A binder for this site on a RanBP2-type domain-containing protein from an unclassified Monosporascus faces a surface built mostly of polar, charged and small residues. Bulky nonpolar side chains are scarce, and burying a polar group costs energy unless it finds a new hydrogen-bond partner. The binder here is a nanobody of 118 residues. All structures and effects described come from computation, and none has been measured experimentally.

Target sequence: MAEEPIRNATKHWACMGPVGDSRCQAGNDIADVRCRKCQKERGEGDEALANDAYGHKIGTFKTRDTVEYDYTAAGNQVNGGPQANGT

Starting nanobody: QVQLVETGGGLVQPGGSLKLSCAASGSISNILLMGWYRQAPGKQRELVATMFSDGFTTSEDSVKGRFTISRDNAKNTVYLQMNSLKPEDTAVYYCNAYRGGYDPEAYWGQGTQVTVSS

Residues are numbered sequentially along each chain, not by an antibody scheme. Mutations are always in the binder, and each variant is built on and compared with the best design so far.

T50I replaces a CDR2 threonine whose contacts are unknown, because the starting design has no reliable placement on the target. The T50I variant is predicted to bind better and is carried forward. I50 makes no consistent target contact, so the contacts do not explain the gain. The more hydrophobic side chain may support its neighbours in the binder.

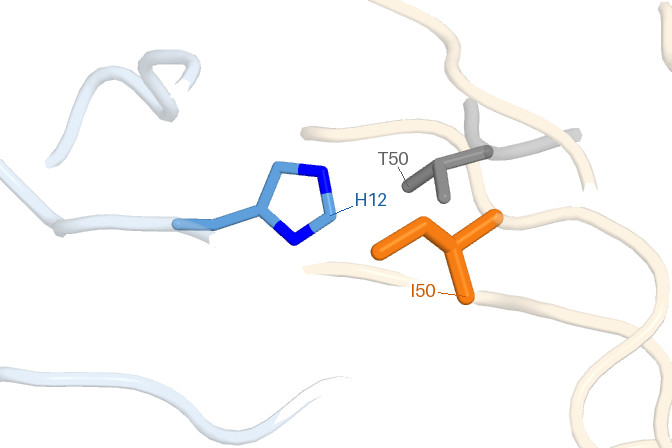
T50I near target H12, with the old side chain in gray, the new one in orange and target residues in blue. In every panel, a dashed line is a polar contact in that particular model; the discussion ignores those that don't recur across predictions.

Y98T and G101V alter CDR3, where Y98 rests on target H56 and K57 and the G101 backbone hydrogen-bonds to target E47. With both swapped in, the nanobody is expected to be a much weaker binder. It has no dependable pose. Losing the ring or stiffening the loop at the glycine could each be responsible.

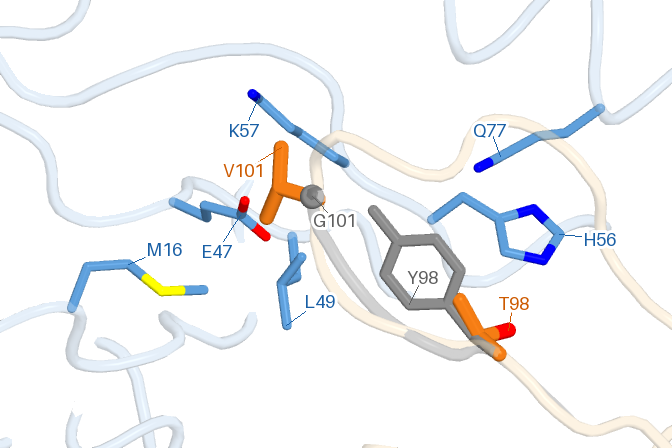
Y98T and G101V overlaid on the earlier pose, with target E47, L49, H56 and K57.

The next variant combines I50T, F56Y and R99N. I50 has no stable partner, F56 in CDR2 lies against target H12, G27 and R36, and R99 in CDR3 grazes target Q25. Predicted affinity falls sharply, and the placement becomes uncertain. Undoing T50I plausibly contributes, but the effects cannot be separated.

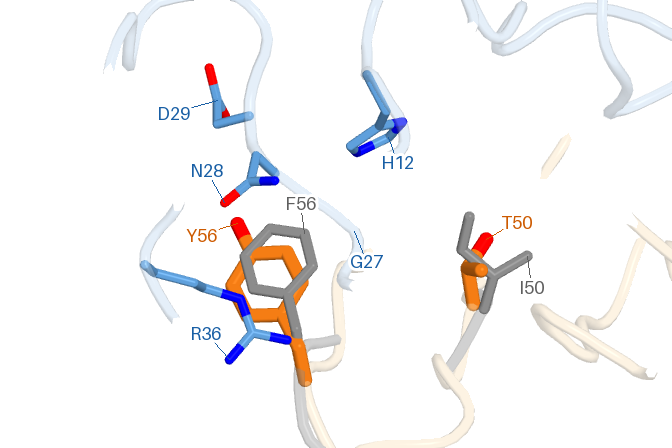
F56Y and I50T, with target H12, G27, N28, D29 and R36.

I50Y and F56V enlarge the noncontacting isoleucine and shrink the ring that meets target H12, G27 and R36. This variant is predicted to bind worse, with no well-defined pose. Valine may be too short to cover that patch, or tyrosine too large for position 50.

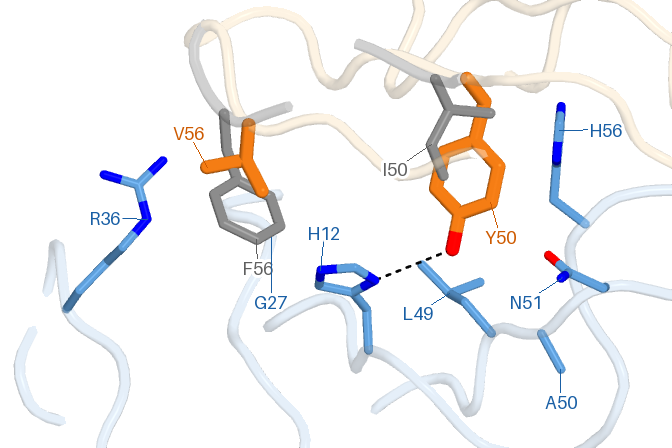
F56V and I50Y, with target H12, G27, R36, L49 and N51.

Y98W enlarges the ring resting on target H56 and K57. The resulting nanobody is modelled as binding about equally well, and Y98 stays. W98 keeps those contacts and reaches target L49. The pose shifts, so that framework Y37 changes hydrogen-bond partner and the bond from G101 to target E47 is lost. Gains and losses appear to cancel.

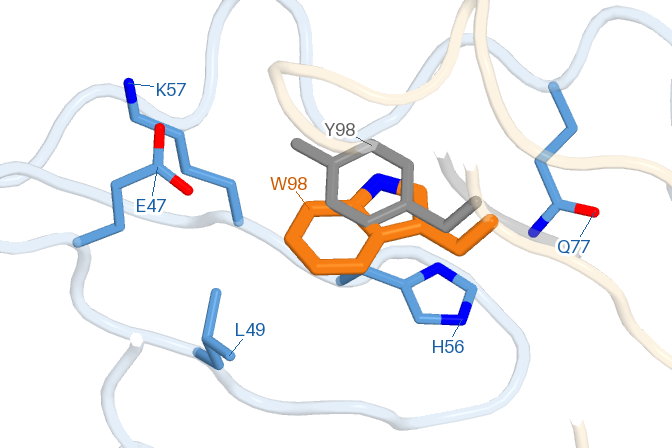
Y98W, with target E47, L49, H56 and K57.

L32Q in CDR1 changes a leucine that contacts target A14 and Q25, while F52L in CDR2 removes a ring lying on target G27 and L49. Computed affinity drops steeply, and no trustworthy pose remains. Both mutations reduce nonpolar surface at the interface, a likely cause that cannot be assigned to either alone.

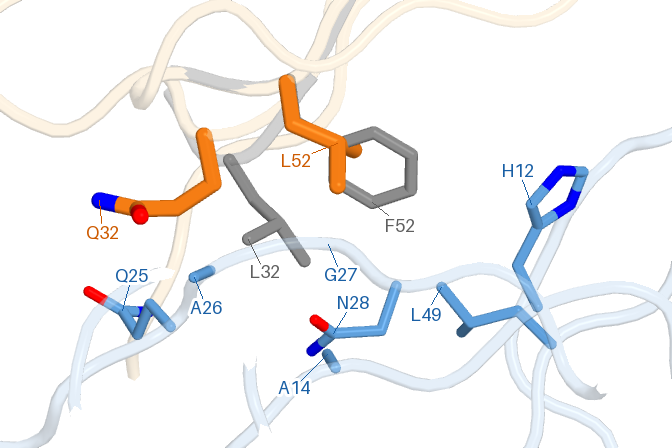
L32Q and F52L overlaid on the earlier pose, with target A14, Q25, G27 and L49.

I50T is paired with E105R, which reverses the charge of a CDR3 residue in marginal contact with target Q77. The variant is predicted to bind worse and cannot be placed reliably. Because it also restores the starting threonine, it says little about arginine itself.

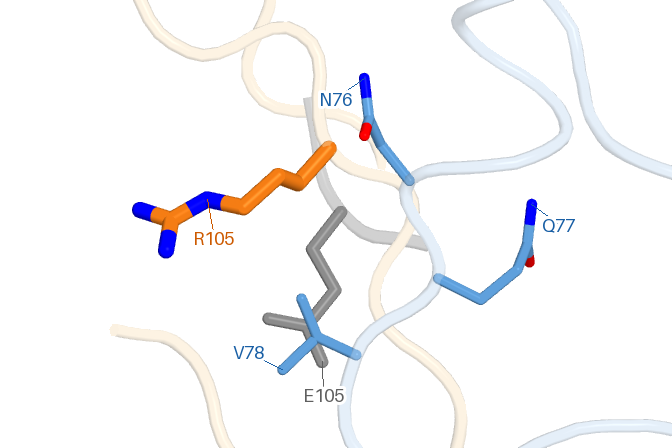
E105R, with target N76, Q77 and V78.

E105A trims the same glutamate, at the edge of target Q77, to a methyl group. Swapping it in gives a stronger predicted binder, which becomes the best design so far. The pose shifts: A105 sits against target N76, and binder A106 forms a backbone-to-backbone hydrogen bond with that residue. Binder Y37 now bonds to the backbone of target N51 instead of G55, and binder F52 reaches target H12. Removing a long, charged side chain probably lets the two backbones approach.

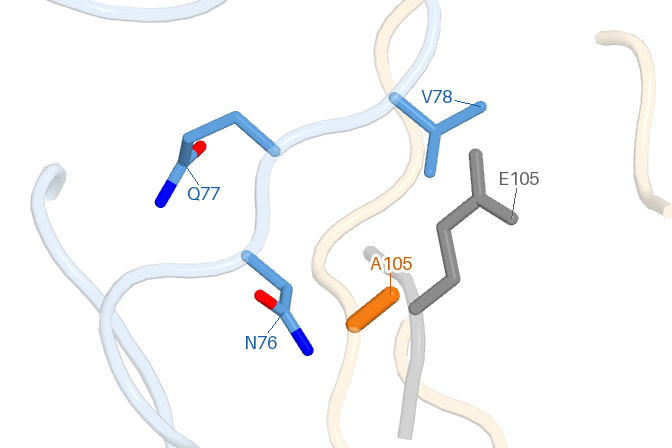
E105A, with target N76, Q77 and V78.

L32F, T58S and G101T come together. L32 now lightly touches target A14, M16 and Q25, T58 in CDR2 rests on target H12, and G101 bonds through its backbone to target E47. Predicted affinity decreases. F32 lies on target A14 and Q25, and S58 and T101 hydrogen-bond to target H12 and E47, respectively. However, binder Y37 and I50 both lose their contacts with target N51, which may outweigh the local gains.

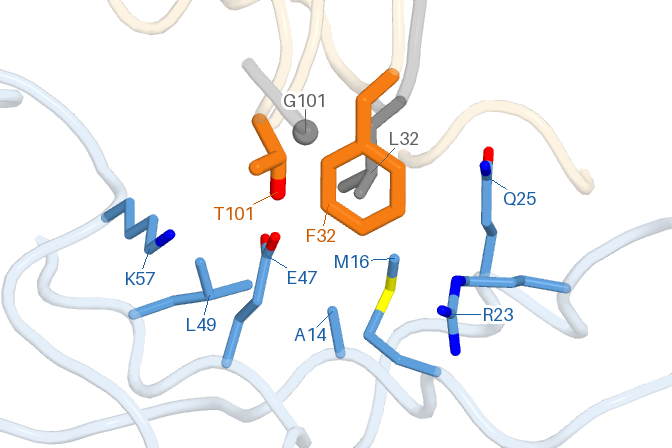
L32F and G101T, with target A14, M16, Q25 and E47.

L32F is then made alone, at the light contact with target A14, M16 and Q25. This variant is predicted to bind far worse and has no settled pose. The rigid ring probably fits poorly where leucine sits, and the other mutations in the preceding variant seem to have softened its cost.

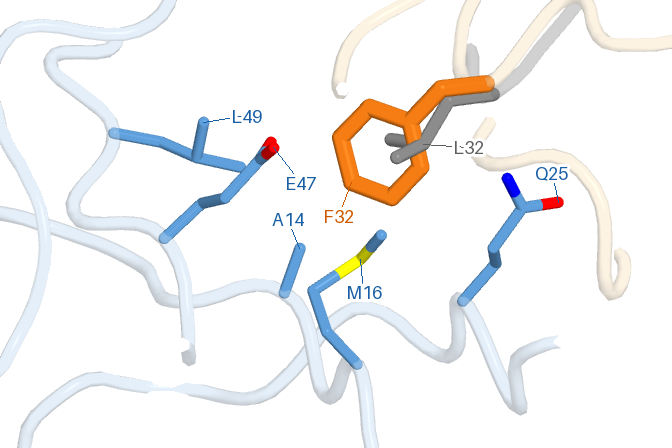
L32F, with target A14, M16, Q25, E47 and L49.

G100Y adds a large side chain to a CDR3 glycine that only brushes target E47. The nanobody ends up a weaker binder in the prediction. Y100 reaches target M16, R23 and E47, but the pose moves, and binder contacts with target N51 and N76 are lost. The ring seems to gain its contacts by displacing the rest of the interface.

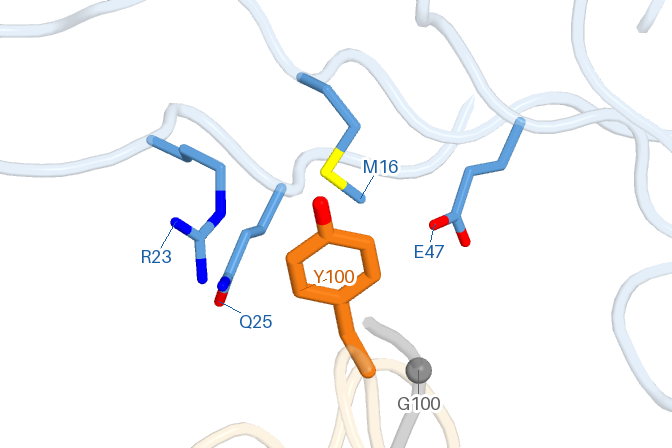
G100Y, with target M16, R23, Q25 and E47.

Y98H changes a tyrosine that now hydrogen-bonds to target E47 and lies across target L49 and H56. Modelled affinity decreases greatly. H98 contacts only target K57, and the binder's contacts with target N51 and D52 are lost. Since tryptophan was tolerated earlier, the position probably needs a ring larger and less polar than histidine's.

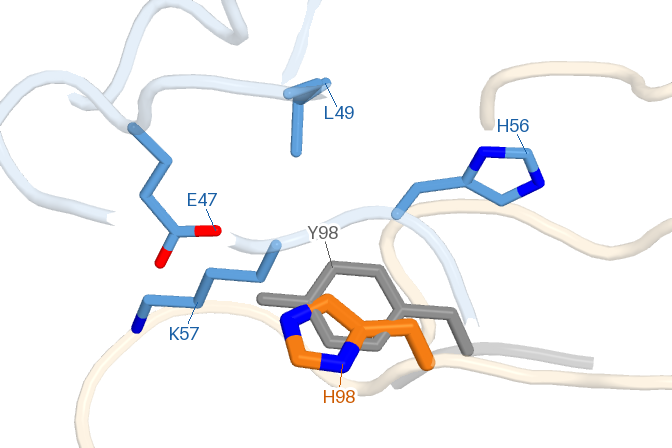
Y98H, with target E47, L49, H56 and K57.

G100S and A106V modify the glycine beside target E47 and the CDR3 alanine whose backbone pairs with target N76 and V78. The variant is predicted to bind about equally well and is not adopted. S100 makes only glancing contacts, while V106 keeps the backbone bonds and adds contact with target G55 and Q77. Losses at target N51 and between binder A105 and target N76 may offset these gains.

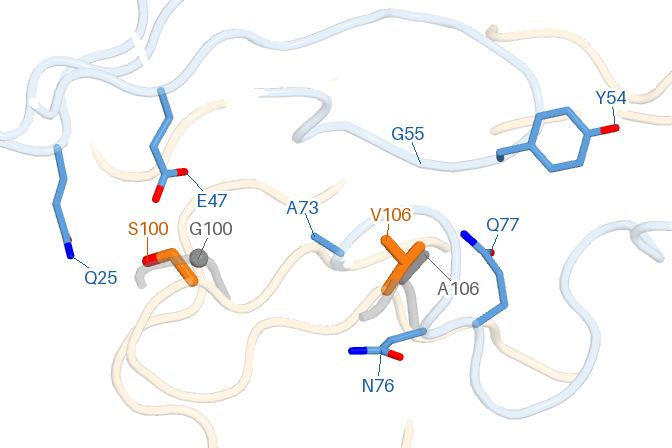
A106V and G100S, with target Q25, E47, G55, N76 and Q77.

N96M replaces a CDR3 asparagine that hydrogen-bonds to target H56. With methionine there, the nanobody is expected to bind more weakly. M96 only skims target G55, and binder F52 loses target H12. Methionine cannot supply the amide's hydrogen bond, which is the likely cost.

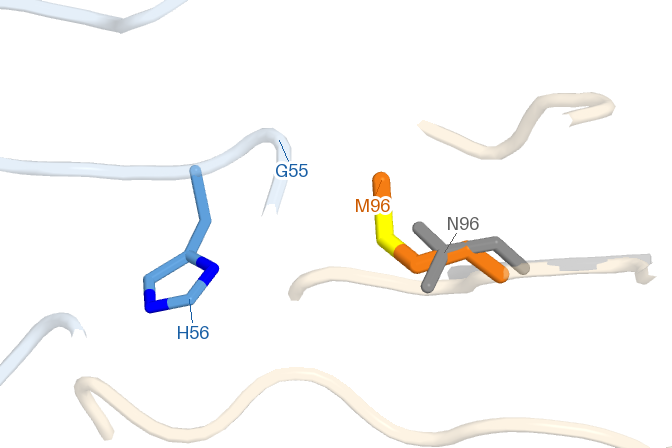
N96M, with target G55 and H56.

D54N, F56W and T58V all lie in CDR2. D54 touches target A26 and forms a salt bridge with target R36, F56 covers target G27, N28 and R36, and T58 rests on target H12. Predicted affinity rises greatly, and all three mutations are carried forward. N54 trades the salt bridge for a hydrogen bond to the backbone of target G27, W56 extends its coverage to target H12 and D29, and V58 stays on target H12. Binder S53 also gains a bond to the backbone of target Q25. Broader ring contact and backbone bonding probably both help, though no mutation is isolated.

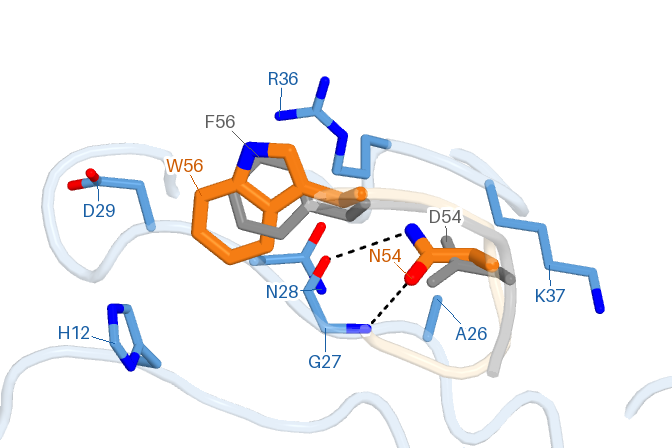
F56W and D54N, with target H12, A26, G27, N28, D29 and R36.

L32A shortens the leucine lying against target A14 and Q25. The L32A variant is predicted to bind worse. A32 retains only target Q25, and framework R45 and W108 lose target P82. Together with L32F, this suggests that the space suits a medium-sized aliphatic side chain.

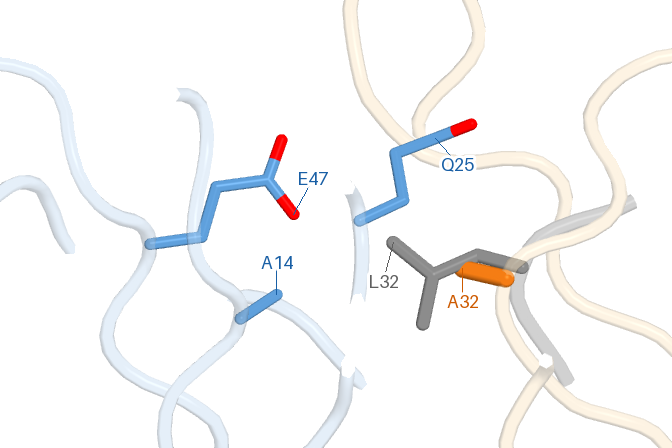
L32A, with target A14, Q25 and E47.

P104L replaces a CDR3 proline that sits on target A73. The swap gives a weaker predicted binder. L104 makes only faint contact with target A73 and A74, the backbone bond from binder A106 to target N76 disappears, and binder R45 loses target A53 and G81. Proline's constrained backbone may hold this stretch in shape for pairing.

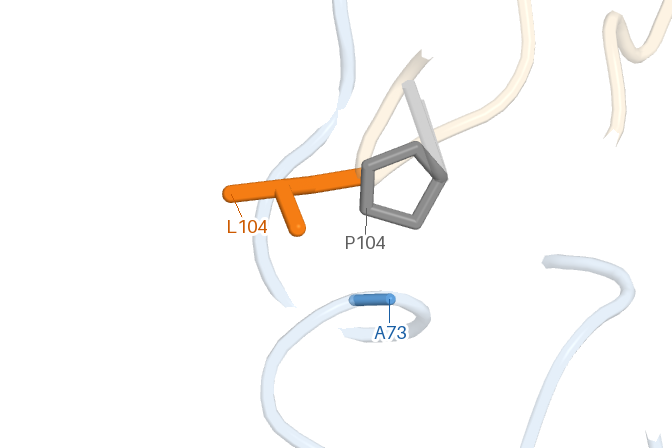
P104L, with target A73.

P104I puts a branched side chain in place of the same proline on target A73. Computed affinity again decreases. I104 keeps that contact, yet the same backbone bond and R45 contacts are lost. This supports the inference that proline matters more for loop shape than for nonpolar contact.

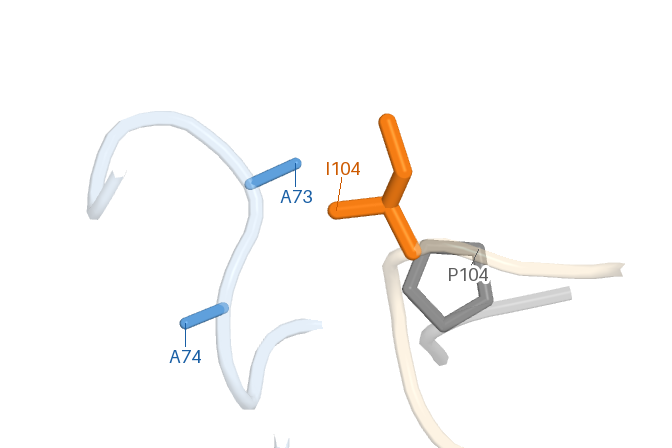
P104I, with target A73 and A74.

Y102E and A106S change a CDR3 tyrosine that grazes target R23 and the alanine paired with the backbone of target N76 and V78. The variant is predicted to bind better, and both mutations are kept. S106 preserves the pairing and adds a hydrogen bond to target H56, while the backbone of binder N30 gains one to target Q25. E102 remains at the fringe of target R23, with no salt bridge. The serine bond is a plausible explanation, but the two mutations are not tested separately.

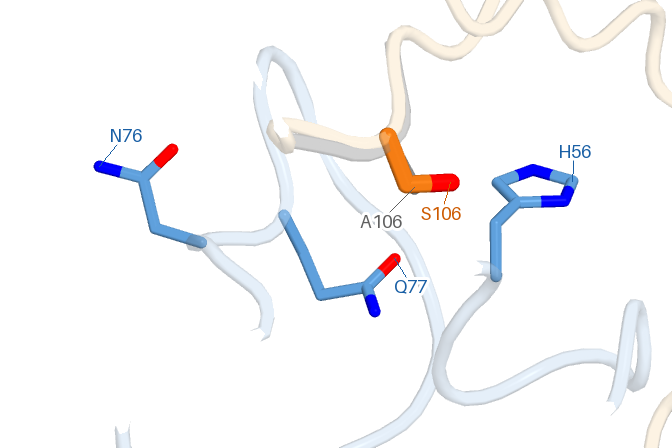
A106S, with target H56, N76 and Q77.

This variant is the overall best, carrying T50I, D54N, F56W, T58V, Y102E, E105A and A106S. It is predicted to bind far better than the starting design, and its interface is modelled with confidence.

Final nanobody: QVQLVETGGGLVQPGGSLKLSCAASGSISNILLMGWYRQAPGKQRELVAIMFSNGWTVSEDSVKGRFTISRDNAKNTVYLQMNSLKPEDTAVYYCNAYRGGEDPASYWGQGTQVTVSS

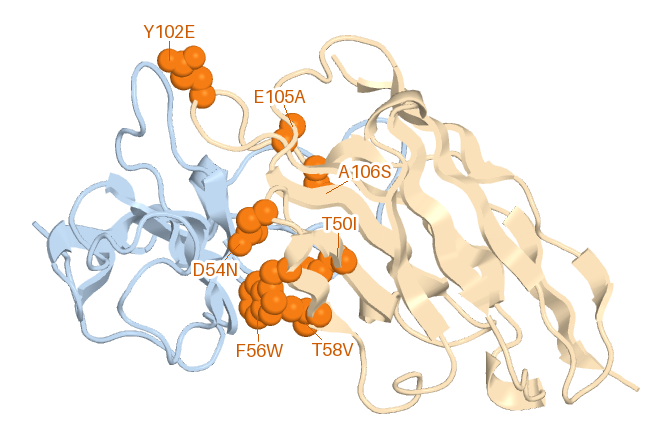
The final complex, with the target in pale blue, the binder in pale orange and side chains that differ from the start as orange spheres.

The predictions favor a binder that combines aromatic coverage with hydrogen bonds to the target's backbone. In CDR2, F52 and W56 cover the surface around target H12 and G27, V58 adds nonpolar contact, and the small polar S53 and N54 bond to the backbone of target Q25 and G27. Isoleucine is favored over threonine at binder position 50, and leucine fits position 32 against target A14 and Q25.

In CDR3, the predictions favor a large aromatic ring at position 98 over target L49 and H56, and short hydrogen-bonding side chains at 96 and 106 directed at target H56. G101 offers its backbone to target E47. Proline at 104 and alanine at 105 appear to set up the backbone pairing of binder S106 and W108 with target N76 and V78. Framework Y37, R45 and W108 complete the interface along target N51 to A53 and G80 to P82.

The changes to avoid, on these predictions, are phenylalanine or alanine at binder position 32, methionine at 96, histidine at 98, a bulky ring at 100 and aliphatic replacements for the proline at 104. Added contacts tend not to pay when they disturb the hydrogen bonds elsewhere in the interface.